Client: How can a binder grip a site made largely of loops, where exposed backbone and charged side chains surround a few hydrophobic ones? My target is a YCII-related domain-containing protein: MVYVITMKMKEGKTFEPGVIQRHVEHLRSLDDNGRLVVCGPFKDGKGGMVVLRAQSQEEAEGMAKQDPFVAEGFEDYEVRELVAANRNNNYLLDSKQA

My starting minibinder has 82 residues: SAVEKALKFADWVYENIDKLTRDELLAYMFAGLQNLNANGMKDPEYRKRFIKLIDEMRDPGSDPKEVMRRYLDVFEELVRLQ

Predicted complex (target, then binder):
Amino acid sequence: MVYVITMKMKEGKTFEPGVIQRHVEHLRSLDDNGRLVVCGPFKDGKGGMVVLRAQSQEEAEGMAKQDPFVAEGFEDYEVRELVAANRNNNYLLDSKQA
Amino acid sequence: SAVEKALKFADWVYENIDKLTRDELLAYMFAGLQNLNANGMKDPEYRKRFIKLIDEMRDPGSDPKEVMRRYLDVFEELVRLQ
């Protein structure tokens, strides 16, 4: 299942270079384990996004909490399951009416 | 203070500018922008300048060190106005 994690820096916080490095190491580990779909900051500077593969909401929440940006108290986060729409399900139009 | 931490962040990037790739510099540009937003440093004219410099950094024809030096100058200018 696919989960969208949005992150936004807490008011009054300032990133240090070290936490950015630890965040990247966390992302690299997720990617090496086949969990990372895509991630990045929003160009307007109003937060960022990490899109993950996970087996449950609870697992995705745990992965978000382990992110150094969250664990070290720099960012708030929200985790939302994304129901995948792609060519294989005709962007959800193959869903049956009950 | 938020001003002192922001300037310290900028100093670190400046001291390491020769060791960092275009993509690493781009990551620190976004981190800097997020630092400004979190601390109320949201002047719209400065934001336009930052976005333009981010676009310049993303251009493979640009000199990443030259772009980053200009970014840090604008960044420190805004921070000192606080």
């Amino acid at each position: 299942m696919v989960y969208v994690i949005t992150m936004k820096m807490k008011e009054g916080k300032t990133f240090e270079p070290g936490v950015i490095q630890r965040h990247v190491e966390h992302l690299r580990s997720l990617d090496d384990n086949g969990r990372l779909v895509v991630c990045g900051p929003f160009k307007d500077g109003k937060g960022g996004m990490v899109v993950l593969r996970a087996q449950s909401q609870e697992e995705a929440e745990g992965m978000a909490k382990q992110d150094p940006f969250v664990a070290e108290g720099f960012e708030d986060y929200e985790v939302r399951e994304l129901v995948a729409a792609n060519r294989n399900n005709n962007y959800l139009l193959d869903s049956k009416q009950a | 203070s938020a001003v002192e931490k922001a300037l310290k962040f900028a100093d670190w990037v400046y001291e390491n500018i020769d060791k960092l790739t275009r993509d690493e510099l781009l990551a620190y540009m976004f981190a800097g922008l997020q630092n400004l937003n979190a601390n109320g440093m949201k002047d719209p004219e400065y934001r336009k300048r930052f976005i333009k410099l981010i676009d310049e950094m993303r251009d493979p024809g640009s000199d990443p060190k030259e772009v980053m030096r200009r970014y840090l100058d604008v960044f420190e200018e805004l921070v000192r106005l606080q």

Consultant: It initially sets aromatic side chains against target P17, hydrogen-bonds to loop backbone, and pairs its D55 with target K43. All structures and effects here are computed, with no binding measured. Each step mutates the reference, the best design so far.

Client: What is the impact of W12L/Q34F/A38K/I54Y?

Consultant: Predicted binding strength decreases sharply. In the reference, W12 rests on target P17, Q34 on target F15 and G45, and A38 on target M9, while I54 has no lasting contact. The variant cannot be placed reliably, and no single mutation can be blamed.

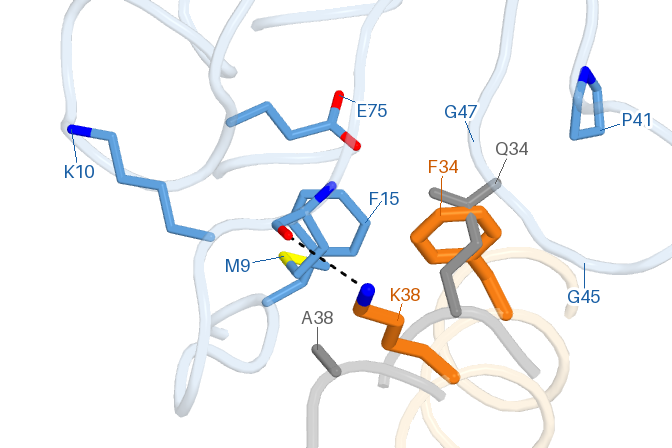
Q34F/A38K near target M9, F15 and G45, with old side chains gray, new ones orange and target residues blue. In every panel, a dashed line is a polar contact in that particular model; the discussion ignores those that don't recur across predictions.

Client: True or false: W12Y/Q34N changes binding very little.

Consultant: False; modelled binding deteriorates. Y12 still touches target P17. The shorter N34 hydrogen-bonds to the backbone of target G45 and G47 but leaves target F15, a loss those bonds may not repay.

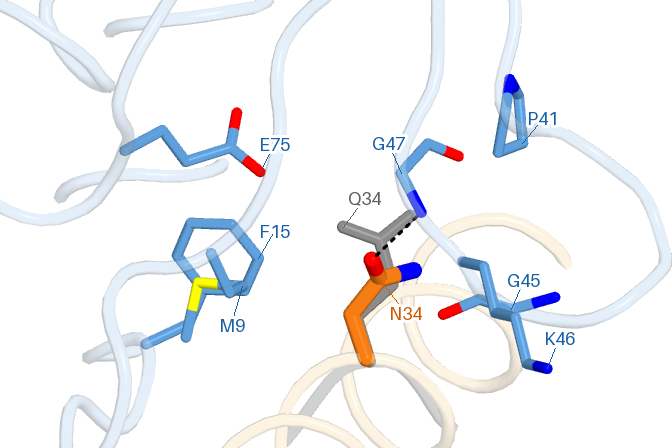
Q34N near target F15, G45 and G47.

Client: Assume Q34V/N39Y is introduced. Is binding predicted to drop?

Consultant: Yes, steeply. V34 keeps the old contacts and adds target M9. Y39 still bonds to target T14 but loses target G12 and K13, and binder A38 loses its backbone bond to target G12. The ring may fit this loop poorly.

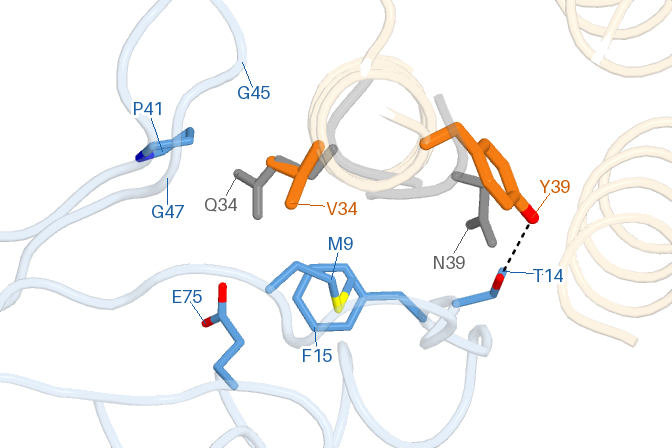
Q34V/N39Y near target M9, T14 and F15.

Client: In which direction does D55Y push binding?

Consultant: Far downward, in the prediction. Neutral tyrosine lies against target K43 but cannot replace aspartate's salt bridge, which likely explains much of the loss. Binder A38's backbone bond to target G12 also disappears.

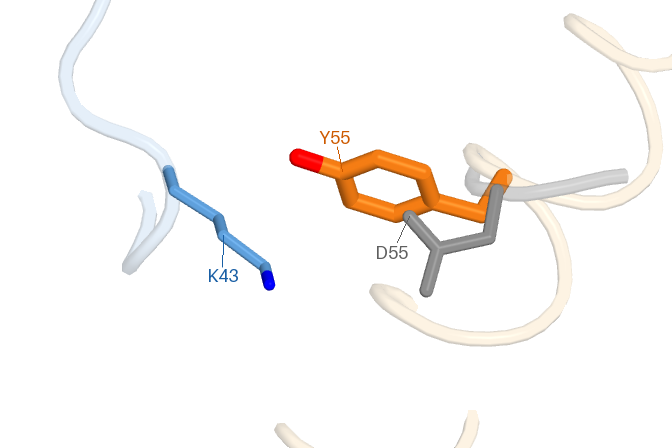
D55Y beside target K43.

Client: Does binding rise after F9T/R47H?

Consultant: No, it is predicted to fall greatly. T9 keeps target P17 and bonds to target F15's backbone, while H47 keeps target D44 and removes a positive charge near target K46. Losing the phenyl ring's broad surface may outweigh these apparent gains.

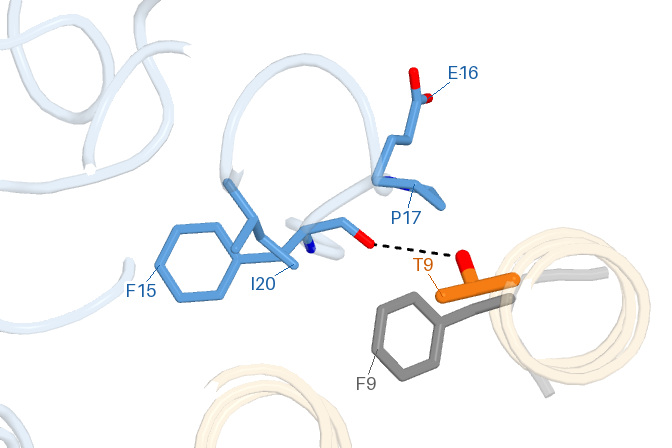
F9T near target F15, P17 and I20.

Client: How does L36A/M68I affect binding strength?

Consultant: Computed strength increases, making this the reference. Neither position steadily touches the target before or after, and binder Y28 loses target P17, so the contacts do not explain the gain.

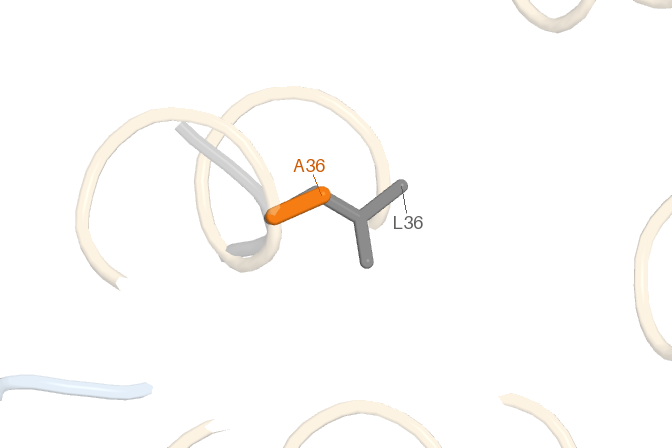
L36A, with no target residue near enough to draw.

Client: Is it true that A31T/D55E makes little difference?

Consultant: No, predicted binding deteriorates badly, with no dependable pose. In the reference, A31 meets target I20 and D55 pairs with target K43. Branched threonine might crowd the first contact, or longer glutamate misalign the second.

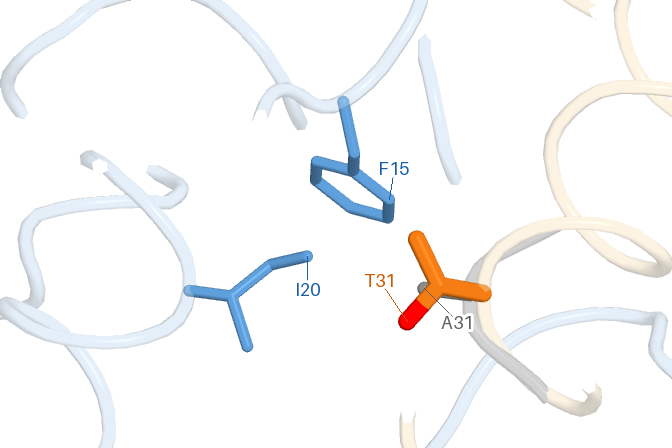
A31T near target F15 and I20.

Client: Suppose D55H is introduced. Does binding drop?

Consultant: Yes, it is predicted to. The salt bridge to target K43 goes and H55 finds no stable partner, although binder Y28 and A31 pick up target P17 and F15, respectively. As with tyrosine, the missing negative charge seems to matter.

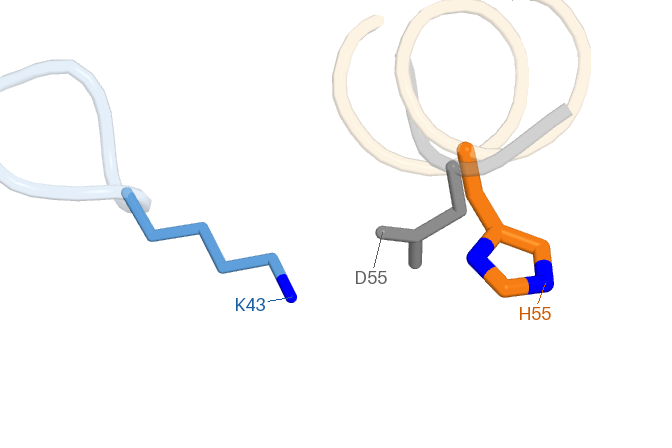
D55H beside target K43.

Client: Which way does F30M move binding?

Consultant: Upward in the model, so M30 joins the reference. Like phenylalanine, it lies on target P41 and K43, and binder L33 now reaches target D44. Flexible methionine may let the helix settle more snugly against this loop.

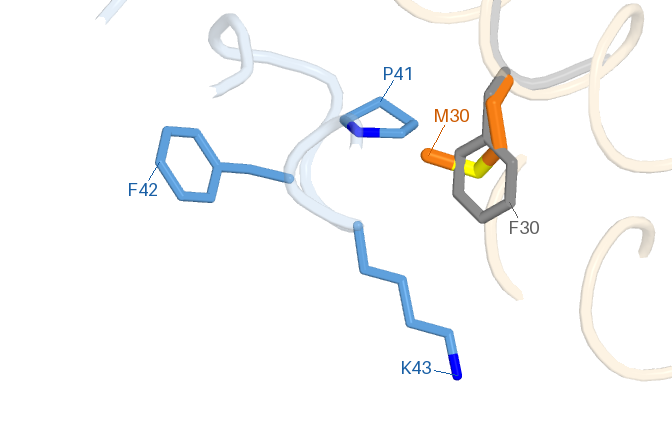
F30M near target P41, F42 and K43.

Client: Can you determine whether binding rises after A38L/I51F?

Consultant: It is expected to fall heavily. Reference A38 sits against target M9, while I51 only grazes target K43 and D44. Extra bulk may obstruct docking, but the variant's placement is too uncertain to tell.

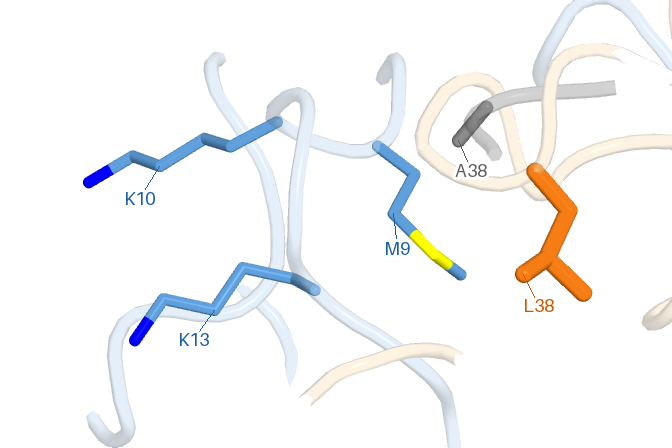
A38L laid onto the earlier design's pose, near target M9, K10 and K13.

Client: What effect does F9H/I51Y have?

Consultant: Predicted binding strength decreases greatly. Reference F9 spans target E16, P17 and I20, whereas the more polar H9 keeps only the proline. Y51 leans on target D44, but binder L33 and R47 lose packing and a backbone bond there, respectively. Either mutation could be responsible.

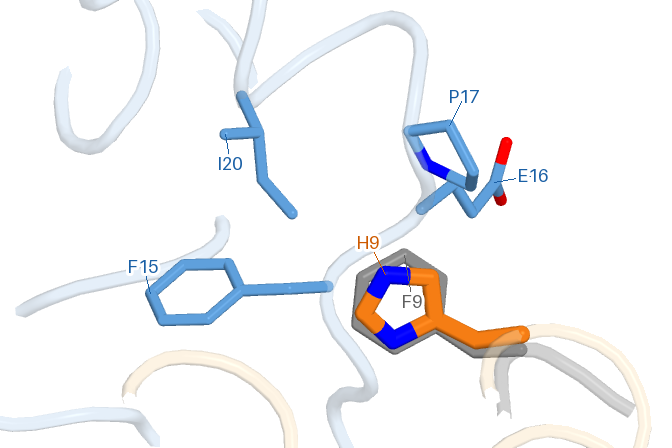
F9H near target E16, P17 and I20.

Client: True or false: K5E/F9M/R47V/G61E leaves binding about the same.

Consultant: False; computed binding deteriorates severely. E5 retains target T14 and position 61 stays out of contact, but M9 on the binder misses target I20. V47 loses the bond to target D44's backbone, and binder N37 and N39 each lose a backbone bond, though A38 regains one. These losses may add up.

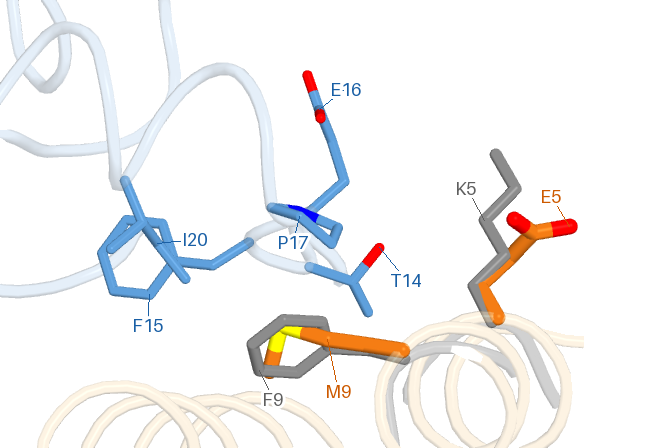
K5E/F9M near target T14, P17 and I20.

Client: With Q34K, is binding expected to drop?

Consultant: Yes, a drop is predicted. Lysine preserves glutamine's packing against target F15 and G45 and adds a salt bridge to target E75. The contacts leave the decline unexplained, but show that a new charge pair guarantees nothing.

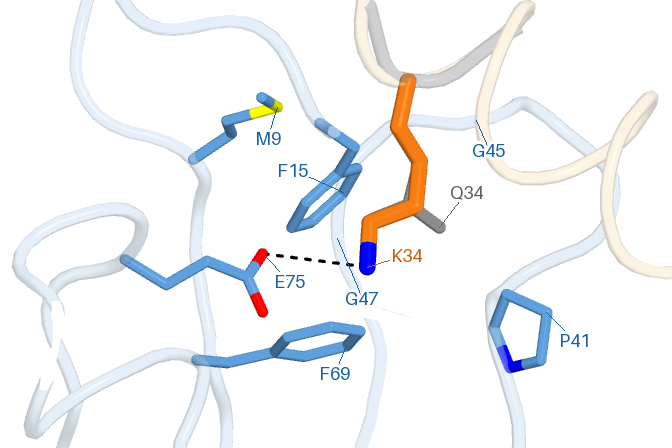
Q34K near target F15, G45 and E75.

Client: Where does Q34T/A38R push binding?

Consultant: Sharply downward, as modelled. T34 keeps target F15 and bonds to target G45's backbone; R38 adds a bond to target M9's backbone and a salt bridge with target E11. However, binder A2 and N39 both lose target G12, suggesting a disturbed fit at that loop.

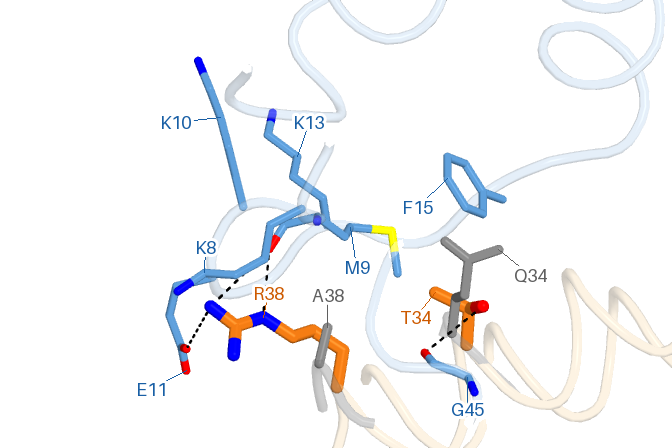
Q34T/A38R near target M9, E11, F15 and G45.

Client: Does binding rise after T21D/A27L/Q34K/M57Q?

Consultant: Yes, it is predicted to rise, and this becomes the reference. L27 reaches target I20, which alanine did not. K34 again pairs with target E75 and now also touches target G47, while positions 21 and 57 remain without steady contacts. Since Q34K alone fares worse, leucine's hydrophobic contact is a plausible contributor, but no variant isolates it.

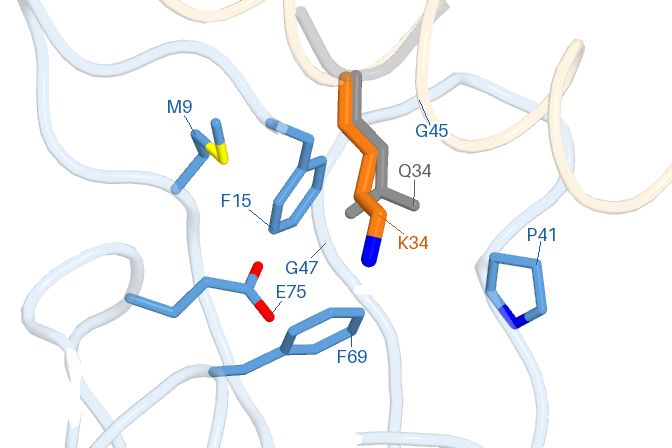
Q34K near target F15, G47 and E75.

Client: What is the impact of K5Y/K34M?

Consultant: Modelled binding strength decreases steeply. Y5 still meets target T14, and M34 keeps lysine's packing but forfeits the bridge to target E75. Binder F9 also loses target F15. The charge pair may matter in this setting, though K5Y could share the blame.

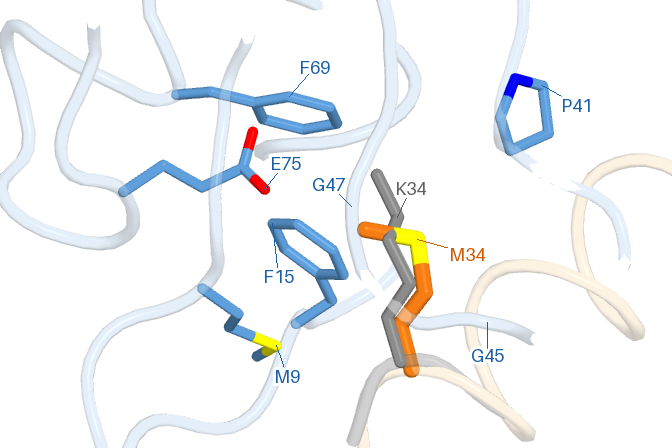
K34M near target F15, G47 and E75.

Client: Which design comes out best?

Consultant: The one carrying T21D/A27L/F30M/Q34K/L36A/M57Q/M68I, confidently placed and predicted to bind far better than the start: SAVEKALKFADWVYENIDKLDRDELLLYMMAGLKNANANGMKDPEYRKRFIKLIDEQRDPGSDPKEVIRRYLDVFEELVRLQ

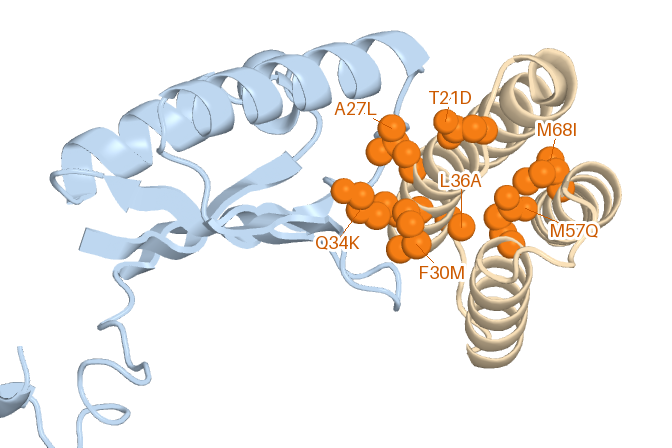
The final complex, with target pale blue, binder pale orange and side chains that differ from the start as orange spheres.

Client: So what does this target want from a binder?

Consultant: The predictions favor hydrophobic cover for target F15, P17 and I20, supplied by the binder's aromatic F9, W12 and Y28 alongside L27 and small A31. Flexible M30 suits target P41 and K43. The binder's asparagines at 35, 37 and 39, with R47, hydrogen-bond to exposed loop backbone.

Aspartate at binder position 55, facing target K43, is the best-supported charge pair; lysine at 34, facing target E75, is favored only in combination. Avoid neutralizing position 55. Replacing binder F9 or enlarging A38 also looks unfavorable, although that evidence comes entirely from combined mutations.